# Editing a minibinder against a mussel β-barrel protein

The starting design is a 63-residue minibinder with three strands and a helix. Its target is the THAP4-like heme-binding beta-barrel domain-containing protein of Mytilus galloprovincialis, possibly just one domain of it.

Target sequence: MSQLGKRMHELIKPLSWLLGKWRGEVGKGKYPTITDFNYVEELEFIHVGQPNIQFSAYSWHPETNKPMHREVGFIRRKADCDQIAFIIAQNLGICEIEEGTFTESEIKVESQSLGRLTFGSDPATKKV

Starting design: GIILILASPIIITPLPGNTIEPVRRYRVRDEDDEDEEEEEEDEDSEAGKRNRLTLTIKLRRIQ

Computed backbone of the complex, before any changes:
């Protein structure tokens, strides 16, 4: 339960339906070069009165419950329209900005830009 | 690039550049939205892009 007394900023009130915890058990992922896959995901969205929403998104393998993807970040929206953006840090050394639109029950965003570690699993770390 | 690691040890390394564009669709599940047999064939077939990761999930509130 969030601390009482924090008023939601007016800018993000149209996204108040997002607040709280969510679970999806039949997530489906598709990528052209791999077999379609399933995942379980839990999301949490909270605010502290600022014009943004903090979130986390954690996924697990549906059969083994092994952790998969982890994301944390912030959501921002543009005033007077349905534009929304996610600013994300992932557990694999990638950060990204996703932008798109929202409705009362749906969010659709696409990657706009990416940042990557220079020393992760990139082959460049193997060259001397 | 968005890399999704499954239980498999295989990891898809992000490519140099910025042509990977994940598409996410989150849908709020209604309480009455039972598992209707449906053929919601919303395949994103015409995207046709090579490096597009599509993640689709129905969500229900748990708190």
């Amino acid at each position: 339960m969030s601390q009482l007394g924090k008023r939601m900023h007016e800018l993000i009130k149209p996204l108040s339906w997002l607040l709280g915890k969510w679970r999806g058990e039949v997530g489906k992922g598709k990528y052209p070069t791999i077999t379609d896959f399933n995942y379980v995901e839990e999301l949490e969205f909270i605010h502290v009165g600022q014009p943004n929403i903090q979130f986390s998104a954690y996924s697990w393998h549906p059969e083994t419950n092994k952790p998969m993807h982890r994301e944390v970040g912030f959501i921002r929206r543009k005033a007077d329209c349905d534009q929304i953006a996610f600013i994300i840090a992932q557990n694999l050394g990638i950060c990204e900005i996703e932008e798109g639109t929202f409705t009362e029950s749906e969010i659709k965003v696409e990657s706009q830009s990416l940042g990557r570690l220079t020393f992760g699993s990139d082959p460049a770390t193997k060259k001397v | 690039g968005i890399i999704l690691i499954l239980a498999s040890p295989i990891i898809i390394t992000p490519l140099p550049g910025n042509t990977i564009e994940p598409v996410r669709r989150y849908r709020v599940r209604d309480e009455d939205d039972e598992d209707e047999e449906e053929e919601e064939e919303d395949e994103d077939s015409e995207a046709g892009k090579r490096n597009r990761l599509t993640l689709t999930i129905k969500l229900r509130r748990i708190q």

The binder's third strand pairs with the target between Lys21 and Lys30 through backbone hydrogen bonds. Binder Leu53, Leu55, Ile57 and Leu59 cover a largely aromatic surface that includes target Tyr31, Phe37, Tyr39 and Trp22. In the first strand, Ile3 meets target Leu92, and Leu6 meets target Phe37 and Met68.

Every structure and outcome here is computed, not measured. Each candidate edits the incumbent, the best design so far, and is compared with it. Edited residues always belong to the binder.

## Candidate 1

Q: Helix residue Asn51 hydrogen-bonds to target Tyr31. Is Asn51→Arg likely to reinforce the interaction?

A: No, it is likely left as is, and the incumbent stays. The binder moves somewhat and arginine lies against Tyr31, perhaps making up for the lost hydrogen bond.

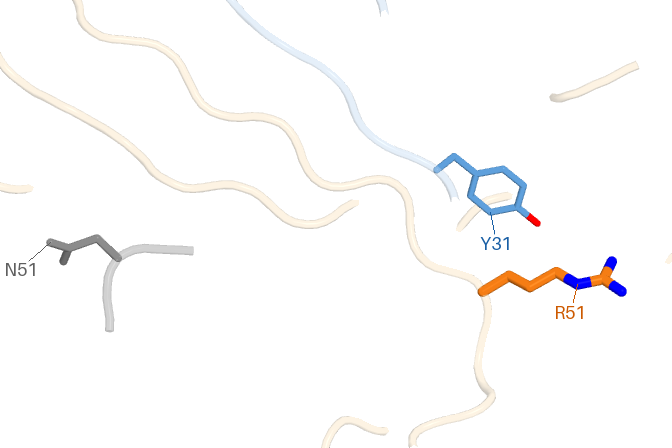
Asn51→Arg by target Tyr31, with the old binder overlaid on the new pose (old side chain gray, new orange, target blue). Only one of the repeated predictions is pictured each time, with dashes for its possible hydrogen bonds; only those that persist from model to model count as bonds in the text.

## Candidate 2

Q: Val23, in the second strand, has no consistent target contact. Does Val23→Tyr leave predicted binding unchanged?

A: Yes, roughly, so the edit is dropped. The candidate's placement is too uncertain to say what tyrosine touches.

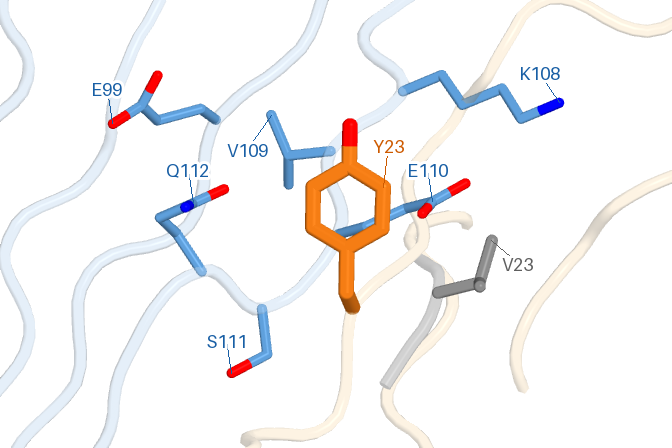
Val23→Tyr, overlaid on the earlier pose near target Lys108, Val109 and Glu110.

## Candidate 3

Q: Leu4, in the first strand, also lacks a regular partner. How would you characterise the effect of Leu4→Ile?

A: Favourable: predicted binding improves, and this becomes the incumbent. Ile4 only grazes target Pro123, but the binder shifts. Ile10 now meets target Glu98 and pairs its backbone with Val109, while Ile11 meets target Glu106; Arg60 loses its salt bridge to target Glu25. Isoleucine's β-branched side chain favours strands, which may encourage the new pairing.

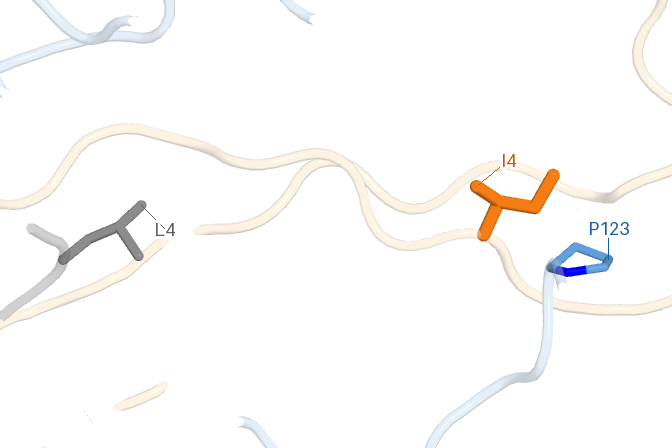
Leu4→Ile near target Pro123, with the old binder overlaid on the new pose.

## Candidate 4

Q: First-strand Pro14 rests against target Trp17 and Ser105, while helix residue Lys49 has no lasting contact. What is the net effect of Pro14→Arg with Lys49→Arg?

A: A large predicted gain, and both edits carry forward. Arg14 keeps those neighbours and adds a backbone hydrogen bond with Ser105, plausibly using the amide hydrogen that proline lacks. Arg49 still has no partner, though the edits' shares are not separated.

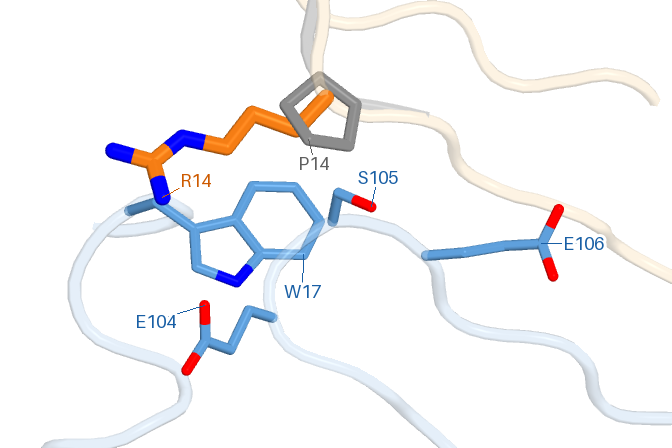
Pro14→Arg beside target Trp17 and Ser105.

## Candidate 5

Q: Arg14 touches target Trp17 and pairs with Ser105. Is Arg14→Thr likely to reinforce the interaction?

A: No, it is likely undermined, so arginine stays. Threonine keeps these contacts and adds a side-chain hydrogen bond to the Ser105 backbone, so the contacts do not explain the loss. Arginine's longer side chain may cover Trp17 better.

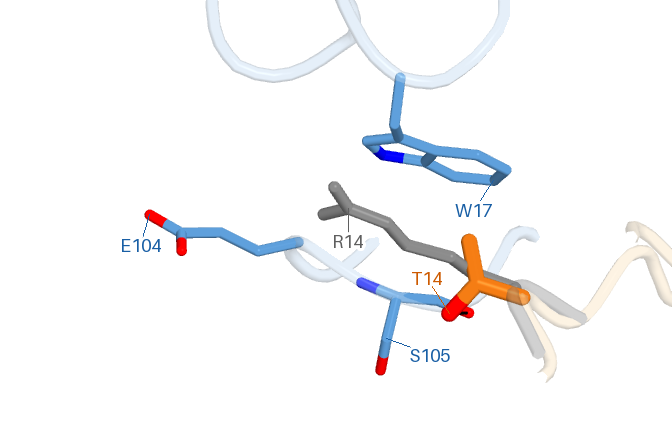
Arg14→Thr beside target Trp17 and Ser105.

## Candidate 6

Q: In the first strand, Ile3 now skims target Pro123, and Pro9 skims target Val109 and Glu110. Does Ile3→Leu with Pro9→Lys leave binding unchanged?

A: No, predicted binding goes up, and both edits join the incumbent. Leu3 reaches target Tyr31, and Lys9 lies against Glu110, despite the like charge of target Lys108 nearby. Ser8 gains hydrogen bonds to target Glu96 and Ser111, and Ile5's backbone to target Arg116. Removing proline may let the strand pair further, but either edit could be responsible.

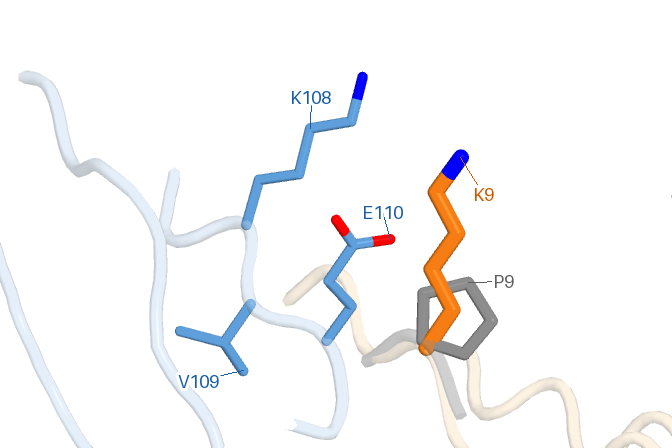
Pro9→Lys beside target Lys108, Val109 and Glu110.

## Candidate 7

Q: Lys9 sits by target Lys108 and Glu110. Ile12 contacts target Trp17 and Phe86 and pairs with Ile107. How would you characterise Lys9→Leu with Ile12→Leu?

A: Strongly unfavourable: predicted binding suffers, and the incumbent stands. The binder sits differently, with Leu9 on target Leu92 and Leu12 just reaching target His69 and Leu92. Losing a charge or a β-branched anchor may have unseated the strand.

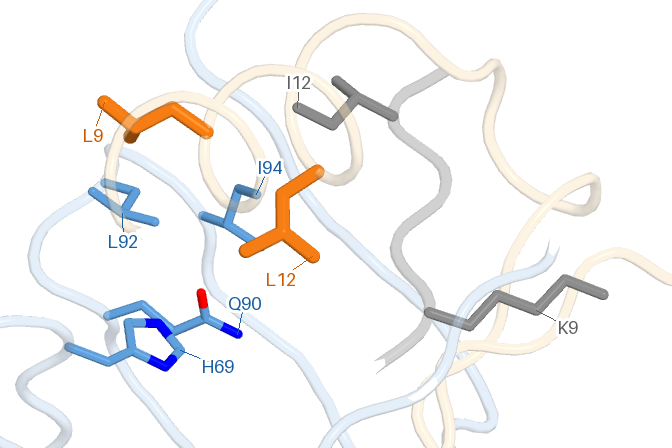
Lys9→Leu and Ile12→Leu near target His69 and Leu92, with the old binder overlaid on the new pose.

## Candidate 8

Q: Tyr26 brushes target Glu71. Arg61 lies on target Trp22 and hydrogen-bonds to the backbone of Trp17 and Leu19. What is the net effect of Tyr26→His with Arg61→Phe?

A: No net effect is predicted, and neither is kept. His26 has no persistent contact. Phe61 loses the hydrogen bonds but stays on Trp22, where aromatic packing may compensate.

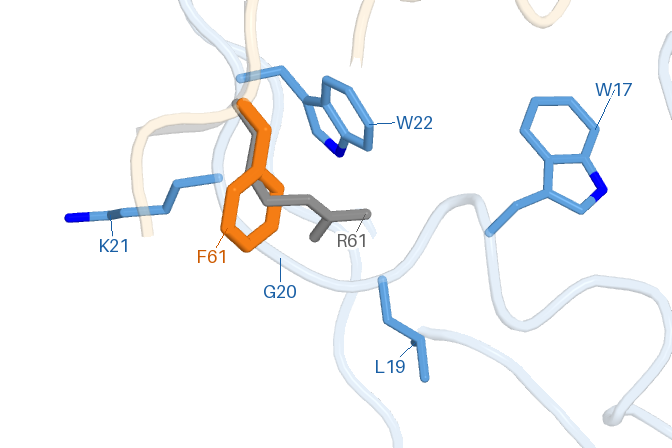
Arg61→Phe beside target Trp17, Leu19 and Trp22.

## Candidate 9

Q: Ala7 grazes target Ser111, while Ile10 touches target Glu98 and pairs with Val109. Are Ala7→Ser and Ile10→Leu likely to reinforce the interaction?

A: No, it is likely left as is, and the incumbent remains. Ser7 makes only glancing contacts. Leu10 keeps the pairing and settles against target Phe86 and Val109. Binder Arg24 trades target Glu41 for Glu98, and Ser8 loses its bond to target Glu96, so gains and losses may cancel.

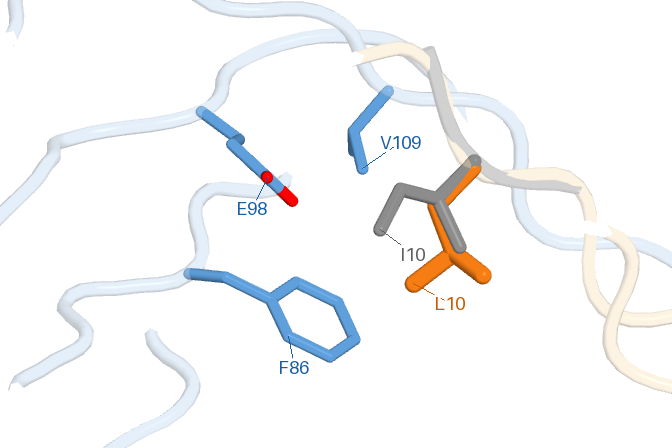
Ile10→Leu among target Phe86, Glu98 and Val109.

## Candidate 10

Q: Arg14 sits at target Trp17 and Ser105, and third-strand Lys58 lightly touches target Arg23 and Gly24. Does Arg14→Trp with Lys58→Leu leave binding unchanged?

A: No, predicted binding drops sharply, and both are discarded. Leu58 keeps its light contacts, but Trp14 relocates to target Phe37, Tyr39, Ser59 and His69, and Leu3 moves to target Trp17. The bulky ring may favour this other surface at the expense of strand pairing, though it is not tested alone.

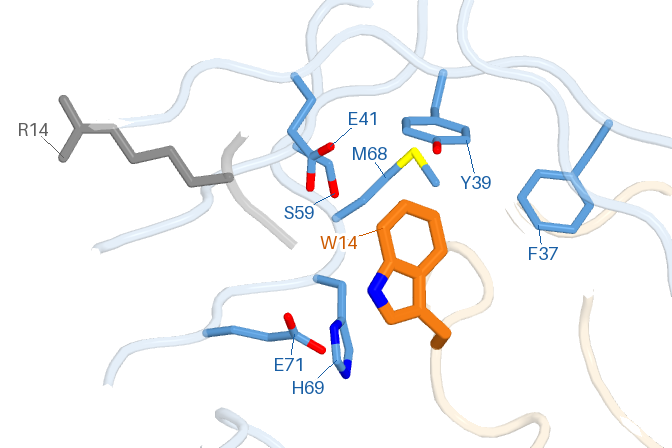
Arg14→Trp near target Phe37, Tyr39 and His69, with the old binder overlaid on the new pose.

## Candidate 11

Q: Ile10 contacts target Glu98 and Val109, and Lys58 skims target Arg23 and Gly24. How would you characterise Ile10→Leu with Lys58→Thr?

A: Neutral: predicted binding is essentially unaltered, so neither is adopted. Leu10 again finds target Phe86, and Thr58 remains peripheral. Binder Arg24 exchanges target Glu41 for Glu71 and Glu98, suggesting these acidic partners are interchangeable.

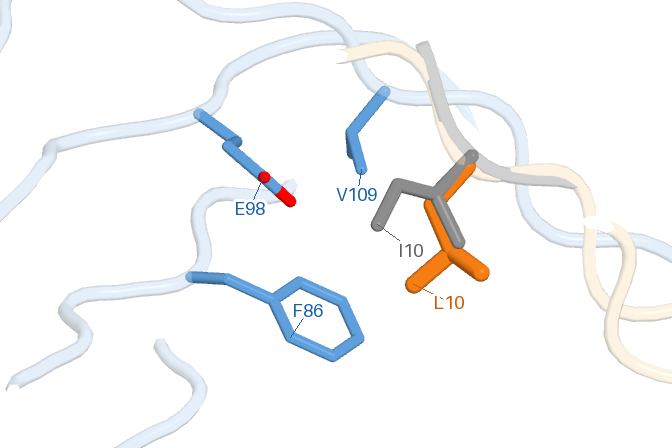
Ile10→Leu with target Phe86, Glu98 and Val109.

## Candidate 12

Q: Third-strand Leu59 nestles among target Trp22, Arg23, Glu41 and Leu43. What is the net effect of Leu59→Tyr?

A: A large predicted loss, so leucine stays. Tyrosine keeps those neighbours and even hydrogen-bonds to Glu41, but Ile57 loses contact with target Glu41, and Ile12 with target Phe86. The larger ring probably crowds the site and disturbs nearby packing.

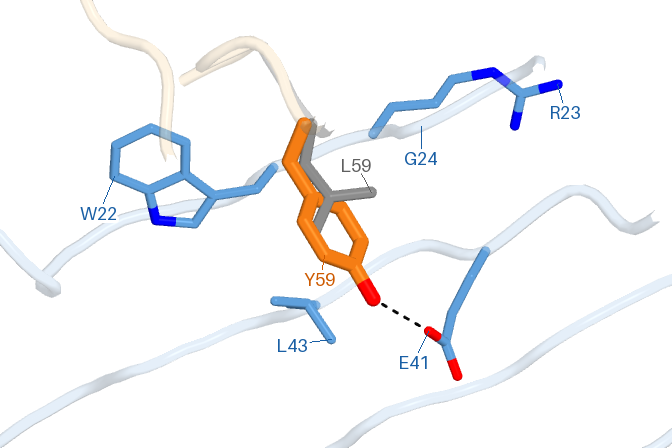
Leu59→Tyr among target Trp22, Arg23, Glu41 and Leu43.

## Candidate 13

Q: Loop residue Ile2 rests on target Thr125, and Lys58 is at the fringe of target Arg23 and Gly24. Are Ile2→Arg and Lys58→Thr likely to reinforce the interaction?

A: No, it is likely left as is, and the incumbent holds. Arg2 only brushes target Ser121, and Thr58 touches as lightly as lysine does. Both side chains appear to contribute little.

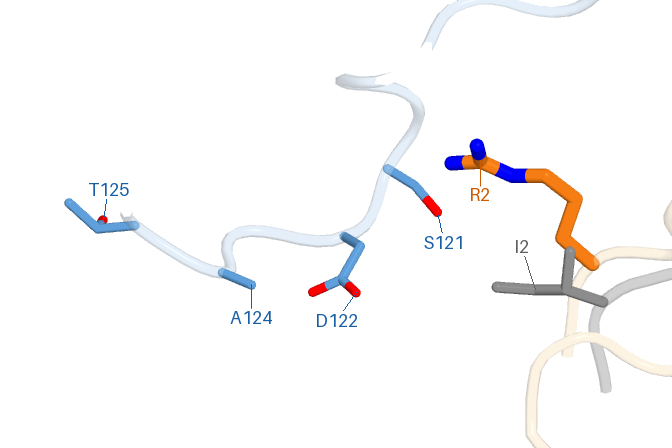
Ile2→Arg near target Ser121 and Thr125.

## Candidate 14

Q: Ile10 lies against target Glu98 and pairs with Val109. Does Ile10→Leu alone leave predicted binding unchanged?

A: Yes, and isoleucine is retained. Leu10 gains target Phe86 while Ile12 loses it, so the packing seems to be redistributed without being improved.

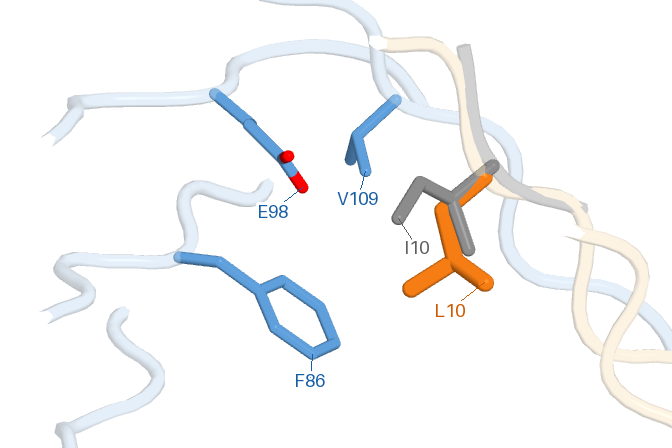
Ile10→Leu next to target Phe86, Glu98 and Val109.

## Candidate 15

Q: Ile5 touches target Ile94, and its backbone hydrogen-bonds to Arg116. Arg14 meets target Trp17 and pairs with Ser105. How would you characterise Ile5→Thr with Arg14→Pro?

A: Strongly unfavourable: predicted binding suffers, and both are dropped. Thr5 retains only a faint contact with Arg116, and Pro14 keeps Trp17 but loses Ser105. The strand seems loosened at both ends, consistent with candidate 4, though the blame cannot be divided.

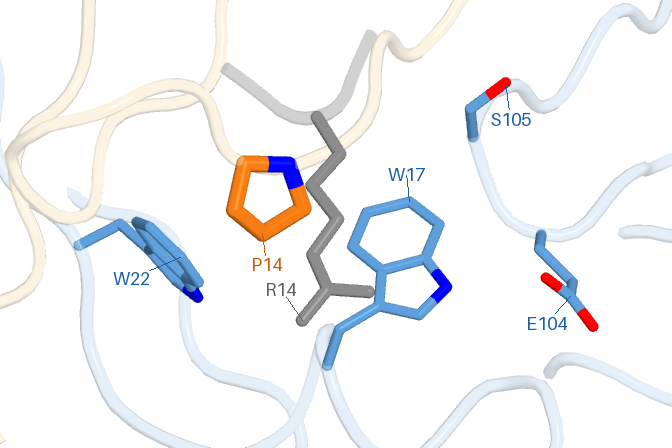
Arg14→Pro near target Trp17 and Ser105.

## Candidate 16

Q: Ile5 contacts target Ile94 and Arg116, and Ile57 covers target Gly24, Gly27, Tyr39 and Glu41. What is the net effect of Ile5→Met with Ile57→Leu?

A: No net effect is predicted, and the incumbent stays. Both keep their contacts, with Met5 adding target Leu114 and Leu57 adding target Val26. These sites appear to accept similar hydrophobic side chains.

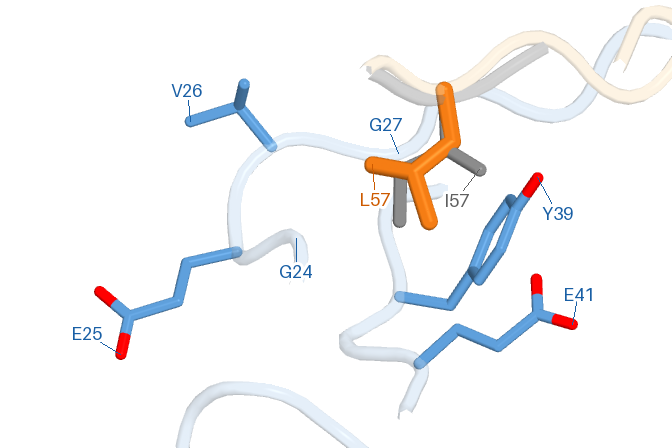
Ile57→Leu among target Gly24, Val26, Gly27, Tyr39 and Glu41.

## Candidate 17

Q: Ile10 touches target Glu98 and pairs with Val109, while Arg60 pairs with target Arg23. Are Ile10→Val and Arg60→Asp likely to reinforce the interaction?

A: No, it is likely left as is, and neither carries forward. Val10 loses Glu98, but both backbone pairings survive. Even with a charge reversed, the main chain seems to matter most here.

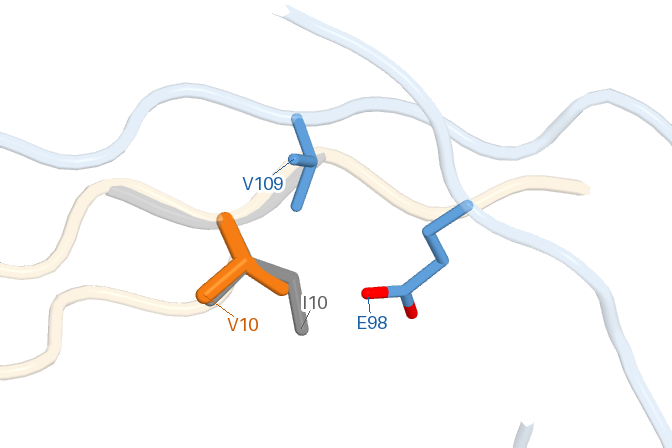
Ile10→Val near target Glu98 and Val109.

## Candidate 18

Q: Ile4 grazes target Arg116, and second-strand Arg24 forms a salt bridge with target Glu41. Does Ile4→Phe with Arg24→Lys leave predicted binding unchanged?

A: Yes, so the incumbent remains. Phe4 leans on Arg116, and Lys24 bridges target Glu41 and Glu71. Either positive side chain apparently suits this acidic patch.

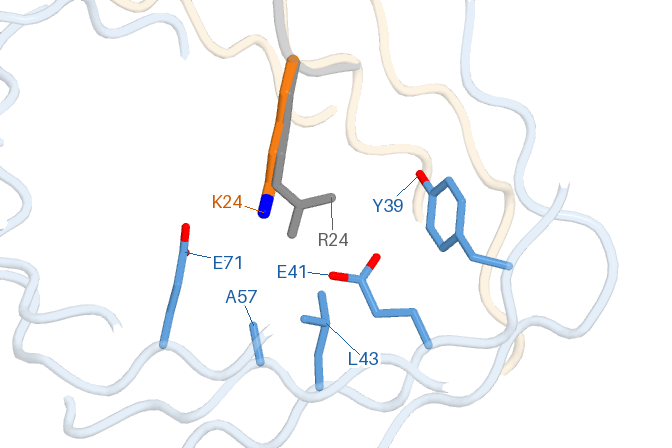
Arg24→Lys near target Glu41 and Glu71.

## Candidate 19

Q: Ile57 covers target Gly24, Gly27, Tyr39 and Glu41, and Arg60 pairs with target Arg23. How would you characterise Ile57→Leu with Arg60→Pro?

A: Strongly unfavourable: predicted binding suffers, and the candidate is set aside. It cannot be placed reliably on the target. Since Leu57 is tolerated in candidate 16, proline is the likelier cause, as it cannot donate a backbone hydrogen bond.

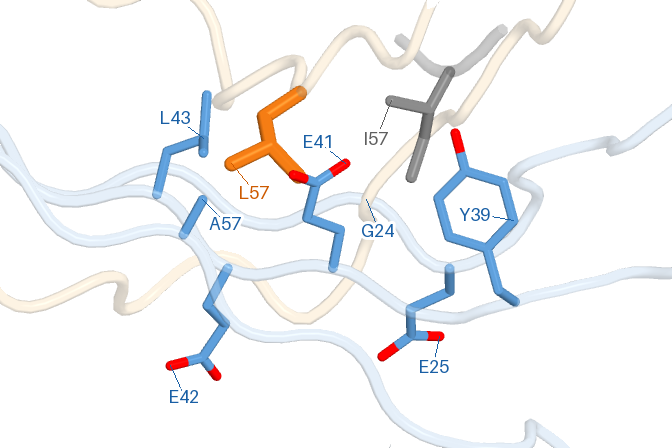
Ile57→Leu, overlaid on the earlier pose near target Gly24, Tyr39 and Glu41.

## The best design

Candidate 6 is the best overall, carrying Ile3→Leu, Leu4→Ile, Pro9→Lys, Pro14→Arg and Lys49→Arg. Its interface is confidently modelled, and its predicted binding is far better than the starting design's.

Final design: GILIILASKIIITRLPGNTIEPVRRYRVRDEDDEDEEEEEEDEDSEAGRRNRLTLTIKLRRIQ

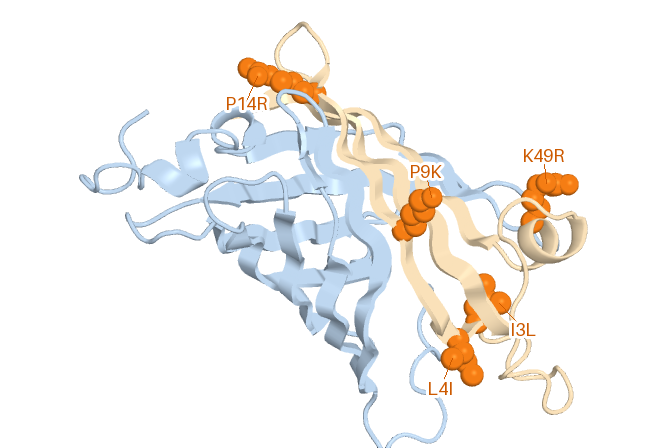
The final complex, with the target pale blue, the binder pale orange and side chains that differ from the start as orange spheres.

## What this target wants

The predictions favour a binder that pairs strands along two target edges: binder positions 8 to 14 with target Ser111 to Ser105, and positions 54 to 63 with target Lys30 to Lys21.

Aliphatic side chains carry the packing: binder Ile12 on target Trp17 and Phe86, Ile5 on Ile94, and Leu3, Leu53, Leu55, Ile57 and Leu59 across the surface formed by target Tyr31, Phe37, Tyr39 and Trp22. Arginine is preferred at position 14, and either arginine or lysine at 24 suits target Glu41 and its acidic neighbours. Position 10 accepts isoleucine, leucine or valine, while the side chains at 2, 58 and 60 appear to matter little.

The predictions disfavour tyrosine at 59 and threonine at 14. From paired edits, they also argue against proline within either paired stretch, tryptophan at 14, and leucine at both 9 and 12. An extra hydrogen bond or contact is not enough by itself: the favoured designs keep both strands in register and their packing intact.